# Nanobody Mutations and the Recognition of Citrate Lyase Acyl Carrier Protein

The target is the citrate lyase acyl carrier protein from Bacillota.

Target sequence: MEIKKAAVAGTMESSDVYVEIKPASDIAVQIESVVAQQFGEEIERVVRQVLEENGVKGAHVSLNDKGAVECVIRARVETAIRRGEGERDQ

Starting nanobody, numbered sequentially along the chain: EVQLLESGGGEVQPGGSLRLSCAASGFTISDYVMSWYRQAPGKQREWVSIIQTNGDTDYAESVKGRFTISRDNAKNTLYLQMSSLRAEDTAVYYCARGGGFDPDDDDSFGYIYWGQGTLVTVKP

The two are predicted to dock like this:
Amino acid sequence: MEIKKAAVAGTMESSDVYVEIKPASDIAVQIESVVAQQFGEEIERVVRQVLEENGVKGAHVSLNDKGAVECVIRARVETAIRRGEGERDQ
Amino acid sequence: EVQLLESGGGEVQPGGSLRLSCAASGFTISDYVMSWYRQAPGKQREWVSIIQTNGDTDYAESVKGRFTISRDNAKNTLYLQMSSLRAEDTAVYYCARGGGFDPDDDDSFGYIYWGQGTLVTVKP
């Protein structure tokens, strides 16, 4: 999938994760989390896995995690990818 | 410098309407994902609504059908039209900018910019 525009999924509420995605020529992931020192590498691995599974070859992704469980992180990243792909294909 | 200035808050009777405004400066509002959040006394901040760069909108279930987010790109201003207001809508309302970029300012990626808030009070 090609990321064509900036998009957001999720929220800044407790137990959620706020995900931003934008177009880029490479893959870069940045993590802000209340647990980043302990779990930042695991969160990044999950994000990169979702990007790879969706065939995303160029994107910058930023997460602001307020304590989301892994399945929520995956869901928000997938939603951000779909929203960032651009206009709905009809 | 990114700045967000909310206005339009005030006291209103139940069932009443208000339109909140958020004047943006330092960036072009249509290039970014814009949101409204609110915080009632003694509660955590709650998401209210979002408008994506392509214009798609979404709302928290508690406000769906009563609130409308919009933007006026010529005025660089975000709006929240609130109607059928209830006591539980009493809160400080915050404008927030996220998502999207000035290509010359990569350091702001992933940072949410907040306004100072405008108070909405729904009185009996």
């Amino acid at each position: 999938m090609e990321i064509k525009k900036a998009a957001v999924a999720g929220t800044m509420e407790s137990s959620d994760v706020y995900v931003e995605i934008k177009p880029a020529s490479d893959i870069a992931v940045q993590i802000e989390s209340v647990v980043a020192q302990q779990f930042g590498e695991e969160i990044e691995r999950v994000v990169r896995q979702v990007l790879e599974e969706n065939g995303v070859k160029g994107a910058h992704v930023s997460l602001n995690d307020k304590g989301a469980v892994e399945c929520v992180i995956r869901a928000r990243v997938e939603t951000a990818i779909r929203r960032g792909e651009g206009e709905r294909d009809q | 410098e990114v700045q967000l200035l909310e206005s339009g808050g005030g006291e209103v009777q139940p069932g009443g309407s208000l339109r909140l405004s958020c004047a943006a400066s330092g960036f072009t509002i249509s290039d970014y994902v814009m949101s409204w959040y609110r915080q009632a006394p003694g509660k955590q901040r709650e998401w209210v609504s979002i408008i994506q760069t392509n214009g798609d909108t979404d709302y928290a279930e508690s406000v769906k059908g009563r609130f409308t987010i919009s933007r006026d790109n010529a005025k660089n201003t975000l709006y929240l039209q609130m109607s059928s207001l209830r006591a539980e809508d009493t809160a400080v309302y915050y404008c927030a900018r996220g998502g999207g970029f000035d290509p010359d300012d990569d350091d702001s990626f992933g940072y949410i910019y907040w306004g100072q808030g405008t108070l909405v009070t729904v009185k009996p």

All structures and effects described here come from comparing predicted complexes, not from measurement.

## Step 1: T53D

The binder's Thr53, in CDR2, hydrogen-bonds to the backbone of target Ala6. Following T53D, predicted affinity decreases relative to the starting design, which remains the current lead. The variant cannot be placed reliably on the target. A plausible cause is that aspartate, unlike threonine, has no hydroxyl to donate a hydrogen bond.

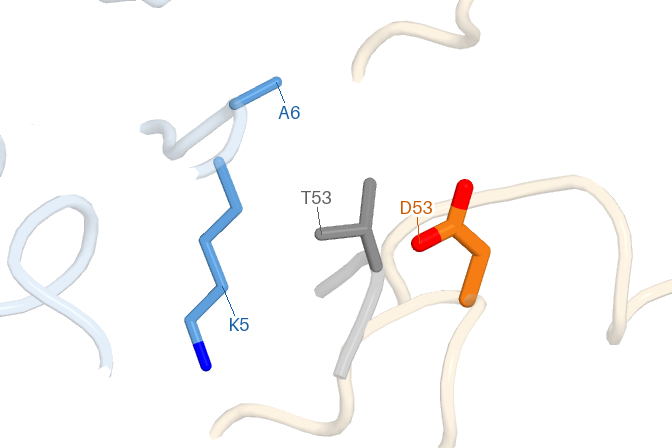
T53D near target Lys5 and Ala6, with the old side chain gray, the new one orange and target residues blue. In every panel, a dashed line is a polar contact in that particular model; the text goes by what most predictions agree on, which may be fewer bonds.

## Step 2: I29F and Q52E

In the binder, Ile29 of CDR1 makes no consistent target contact, while Gln52 of CDR2 hydrogen-bonds to the backbone of target Val8. Together, I29F and Q52E weaken predicted affinity and leave the binding mode uncertain. Glutamate lacks glutamine's amide donor, which may matter, but this step cannot separate the two mutations.

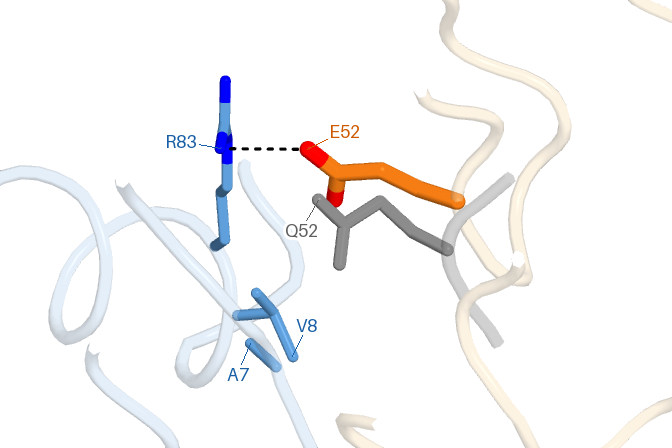
Q52E beside target Ala7, Val8 and Arg83.

## Step 3: F101V

The binder's Phe101, in CDR3, rests against target Lys22. The F101V variant is predicted to be less able to bind, and no dependable arrangement emerges. Valine probably covers less of the lysine's hydrocarbon stem than an aromatic ring does.

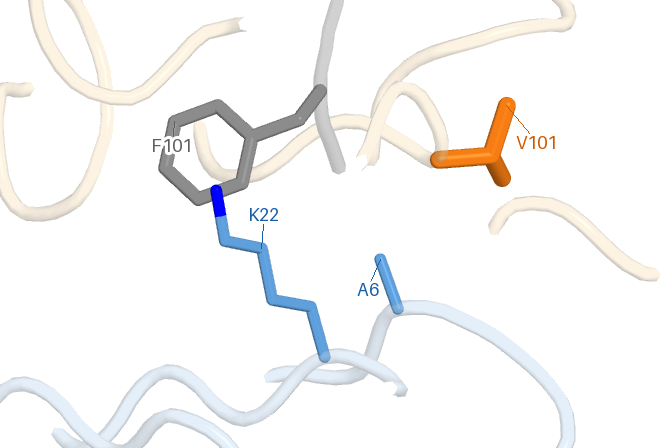
F101V with target Ala6 and Lys22.

## Step 4: Q52L

Q52L replaces the binder amide that bonds to the backbone of target Val8. Carrying it, the binder is predicted to bind far worse than the current lead. Its contacts are unresolved, but leucine may leave that polar backbone group without a partner.

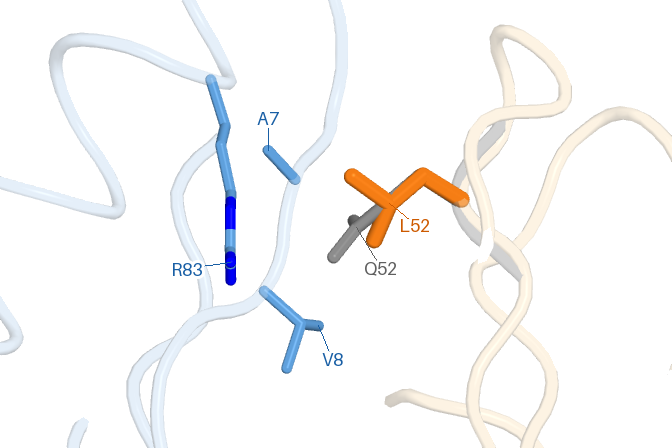
Q52L, overlaid on the earlier design's pose, near target Ala7, Val8 and Arg83.

## Step 5: G110Y

The backbone of binder Gly110, in CDR3, hydrogen-bonds to target Glu20. Given G110Y, the binder is expected to bind far worse, and it finds no clear docking position. The loop may lie too close to the target strand to admit a ring.

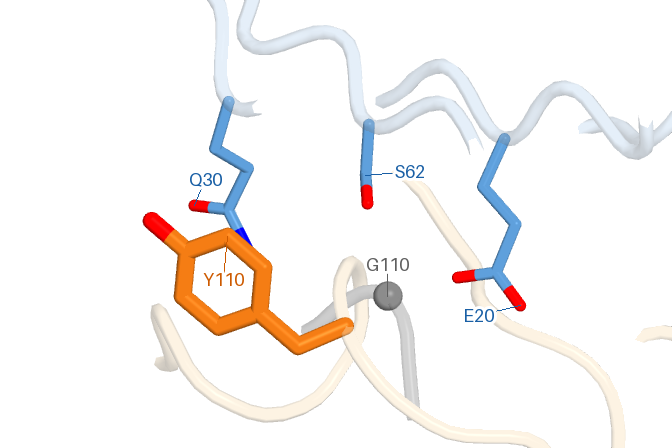
G110Y, superimposed on the earlier pose, with target Glu20, Gln30 and Ser62.

## Step 6: F109I

Binder Phe109 lies across target Glu20, Ile21, Lys22, Gln30, His60, Val61 and Ser62, and its backbone bonds to Gln30. With F109I, the design is modelled as a much weaker binder than the current lead, with no reliable placement. Isoleucine stays hydrophobic, so this patch of strands probably needs the breadth of a flat ring.

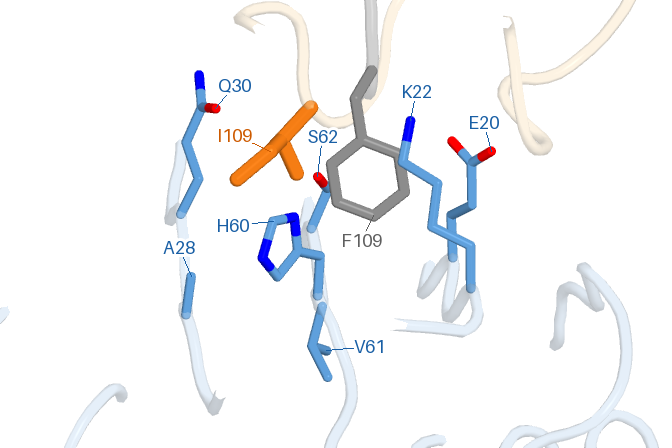
F109I among target residues including Glu20, Lys22, Gln30 and His60.

## Step 7: G98N and G110S

Binder Gly98 only grazes target Tyr18 and Glu20, while Gly110 makes its backbone bond to Glu20. Following G98N and G110S, predicted affinity falls steeply, and the complex is poorly defined. Either new side chain could crowd or reshape CDR3, and neither is tested alone.

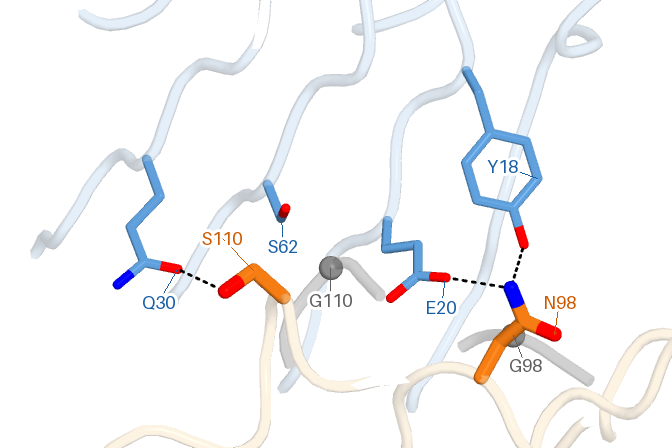
G98N and G110S with target Tyr18, Glu20, Gln30 and Ser62.

## Step 8: G110R

G110R puts a long, positive side chain on the binder glycine that bonds to target Glu20. It greatly weakens predicted affinity and yields no trustworthy geometry. Any attraction to the glutamate apparently fails to offset the loss of glycine's compactness or backbone freedom.

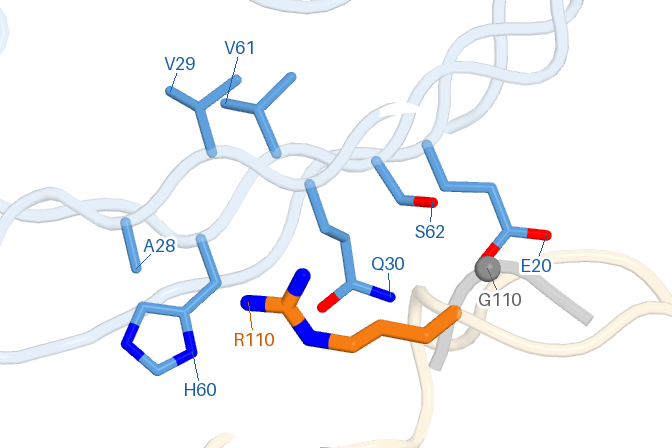
G110R, overlaid on the earlier pose, near target Glu20, Gln30, His60 and Ser62.

## Step 9: N54D

The binder's Asn54, in CDR2, leans against target Lys5. The N54D variant is predicted to be better able to bind and becomes the current lead. Asp54 keeps the packing and adds a salt bridge to Lys5. The gain likely comes from adding a complementary charge with almost no change in shape.

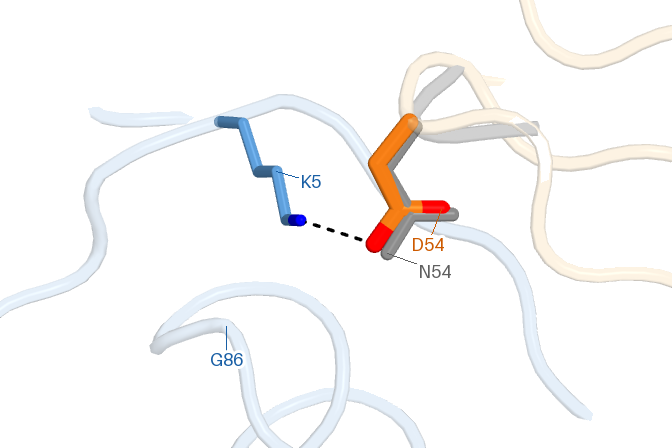
N54D with target Lys5 and Gly86.

## Step 10: D56E and Y111K

Binder Asp56, in CDR2, has no persistent target contact, and Tyr111, in CDR3, just brushes target Glu20. Carrying D56E and Y111K, the binder is predicted to bind better than the current lead, and both mutations are kept.

Glu56 now skims target Arg83, and Lys111 stays at the edge of Glu20. Each lies near an opposite charge, which may help, but such faint contacts do not show which mutation is responsible.

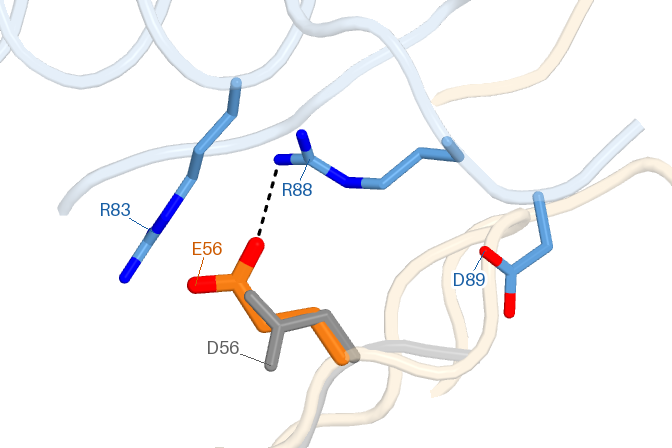
D56E near target Arg83, Arg88 and Asp89.

## Step 11: I112Q

The binder's Ile112, in CDR3, nestles against target Met12 and Tyr18. Given I112Q, the binder is expected to bind far worse. Gln112 touches the same residues, and binder Phe109 even picks up contact with target Ile21. A polar amide is probably a poor partner for these largely nonpolar surfaces.

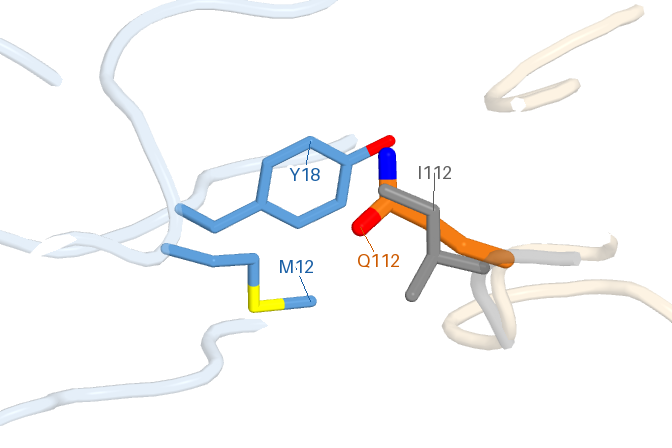
I112Q against target Met12 and Tyr18.

## Step 12: I29F

I29F, now made alone, enlarges a binder residue with no regular target contact. The result is modelled as a far stronger binder and becomes the current lead.

Phe29 makes no lasting contact either, but CDR2 gains interactions: binder Gln52 packs against target Arg83, and Glu56 forms salt bridges with target Arg82 and Arg83. The ring may act indirectly, by settling the neighboring loops. This points to Q52E as the liability in step 2, although the background sequence differed there.

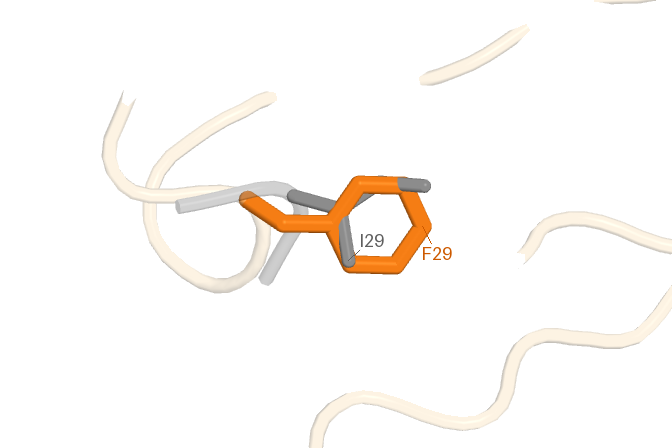
I29F, with no target residue close enough to be drawn.

## Step 13: G110A

G110A adds a methyl group where the binder's backbone bonds to target Glu20. Predicted affinity drops sharply relative to the current lead.

Ala110 instead touches target Tyr18, Ser62 and Leu63, and its backbone bonds to Asn64. The binder loses Gln52's packing against Arg83, Glu56's bridge to Arg82 and Phe109's bond to Gln30. Even a methyl seems to displace the loop, which suggests, along with the larger replacements, that this position has no room for a side chain.

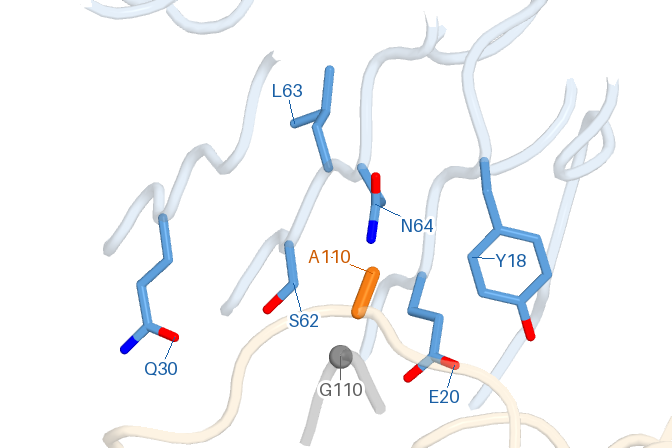
G110A among target residues including Tyr18, Glu20, Ser62 and Asn64.

## Step 14: F109T

In the current lead, Phe109 covers target Glu20, Lys22, Gln30 and His60 through Ser62, with its backbone bonded to Gln30. F109T severely weakens predicted affinity.

Thr109 hydrogen-bonds to target Gln30 and lies against Gln30, Ile31 and Glu32. Binder Phe101 trades target Pro23 for Glu20, His60 and a backbone bond to Lys22, while Gly110 loses its bond to Glu20. CDR3 appears to rearrange without making up for the missing ring.

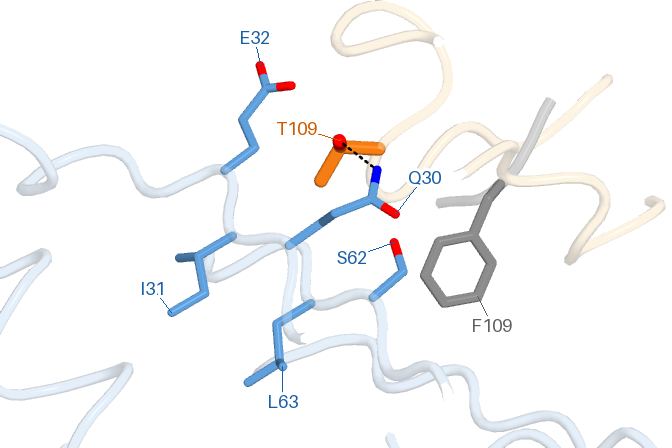
F109T near target Gln30, Ile31 and Glu32, with the old binder overlaid on the new pose.

## Step 15: I112Y

I112Y puts an aromatic ring where binder Ile112 meets target Met12 and Tyr18. The variant is predicted to be much less able to bind.

Tyr112 keeps both partners, binder Gly99 gains a backbone bond to target Tyr18, and Phe109 reaches target Ile21. However, Gln52 parts from target Arg83, Glu56 loses its bridge to Arg82, and Phe109 loses its bond to Gln30. The extra bulk may shift the binder. Together with I112Q, this suggests a site for a compact, nonpolar side chain.

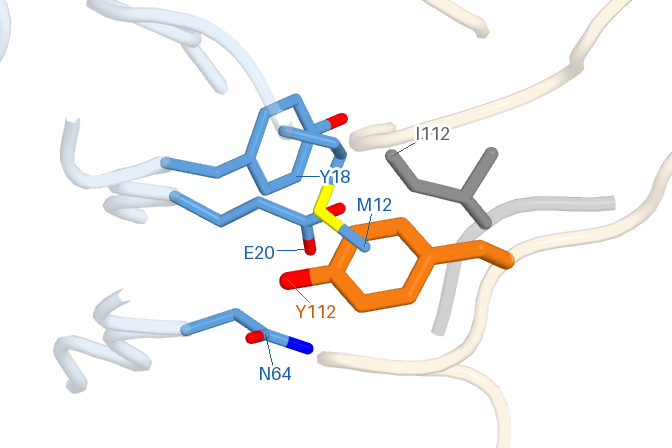
I112Y with target Met12, Tyr18, Glu20 and Asn64.

## Step 16: V33Y

The binder's Val33, in CDR1, sits against target Ala7 and Val8. Carrying V33Y, the design is computed to be a far weaker binder than the current lead, with no settled orientation. Tyrosine is probably too large for this close fit between small side chains.

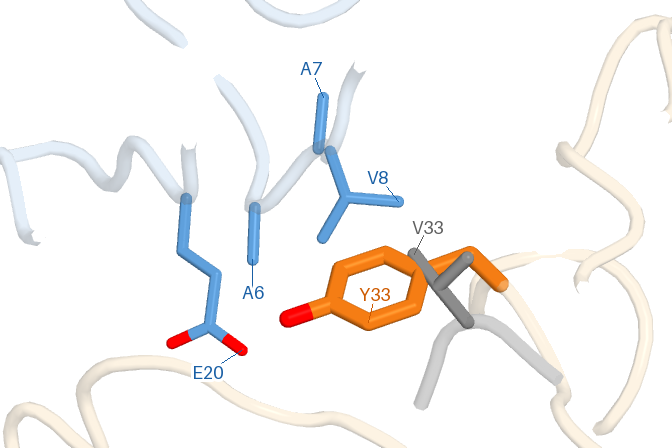
V33Y beside target Ala6, Ala7, Val8 and Glu20.

## Step 17: E56Y and F101L

Binder Glu56 pairs with target Arg82 and Arg83, while Phe101 rests on target Lys22 and Pro23. Given E56Y and F101L, the binder is expected to bind far worse.

Tyr56 only grazes Arg83, Leu101 contacts target Ala6 instead, and binder Gln52 loses its packing against Arg83. The lost charge, the lost ring at position 101, or both could be responsible.

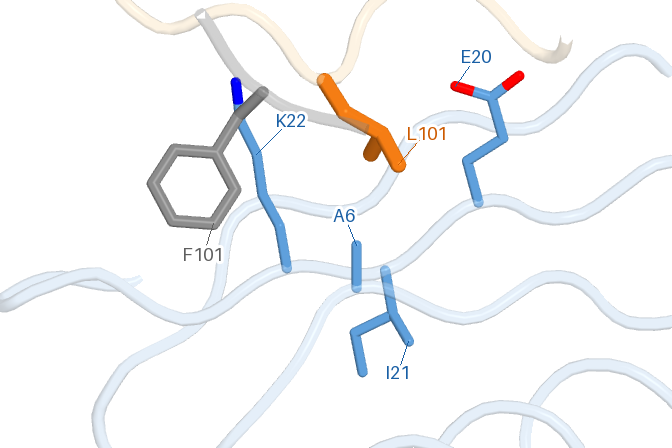
F101L with target Ala6, Glu20, Ile21 and Lys22, the old binder superimposed on the new pose.

## Step 18: E56Q and G110R

E56Q neutralizes the binder's partner for target Arg82 and Arg83, and G110R replaces the glycine bonded to target Glu20. Predicted affinity decreases greatly, and no credible binding mode emerges. G110R alone was very damaging in step 8 and may suffice here, so the cost of E56Q is unknown.

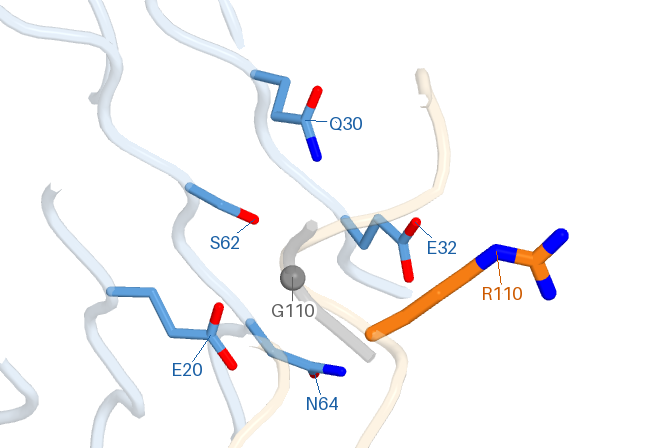
G110R, overlaid on the earlier pose, near target Glu20, Gln30, Glu32, Ser62 and Asn64.

## The resulting design

The best design carries I29F, N54D, D56E and Y111K. It is predicted to bind far better than the starting nanobody, and its interface is modelled with confidence.

Final sequence: EVQLLESGGGEVQPGGSLRLSCAASGFTFSDYVMSWYRQAPGKQREWVSIIQTDGETDYAESVKGRFTISRDNAKNTLYLQMSSLRAEDTAVYYCARGGGFDPDDDDSFGKIYWGQGTLVTVKP

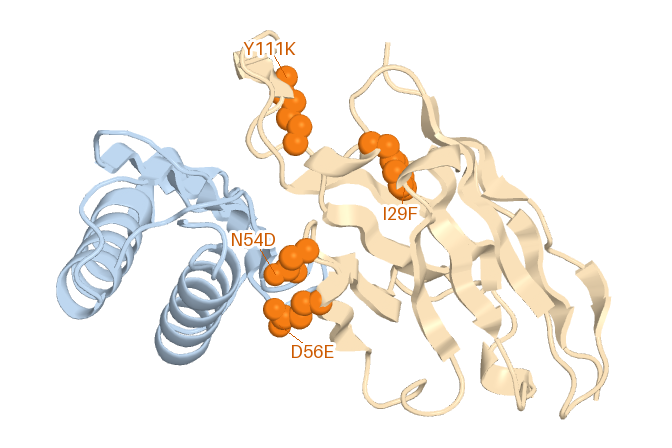
The final complex, with the target pale blue, the binder pale orange and side chains that differ from the start as orange spheres.

## What this target wants from a binder

In CDR3, the predictions favor a close fit to the target's strands. This means aromatic rings at binder positions 101 and 109, isoleucine at 112 against target Met12 and Tyr18, and glycine at 110, whose backbone, like that of Gly99, bonds to target Glu20.

In CDR2, they favor neutral hydrogen-bonding side chains at 52 and 53, and acidic ones facing the target's positive charges: Asp54 for Lys5, and Glu56 for Arg82 and Arg83. In CDR1, they favor a small nonpolar Val33 and a Phe29 that seems to help indirectly. Binder Asp58 also pairs with target Arg83, Ile50 meets target Val8, and framework Tyr37 and Trp47 hold the target loop from Thr11 to Glu13, though none of these is varied.

The predictions argue against adding a side chain at 110, removing the ring at 101 or 109, adding bulk at 33, and placing polar or bulky residues at 112. Negative charge appears useful opposite lysine or arginine, but costly where the binder bonds to the target's backbone.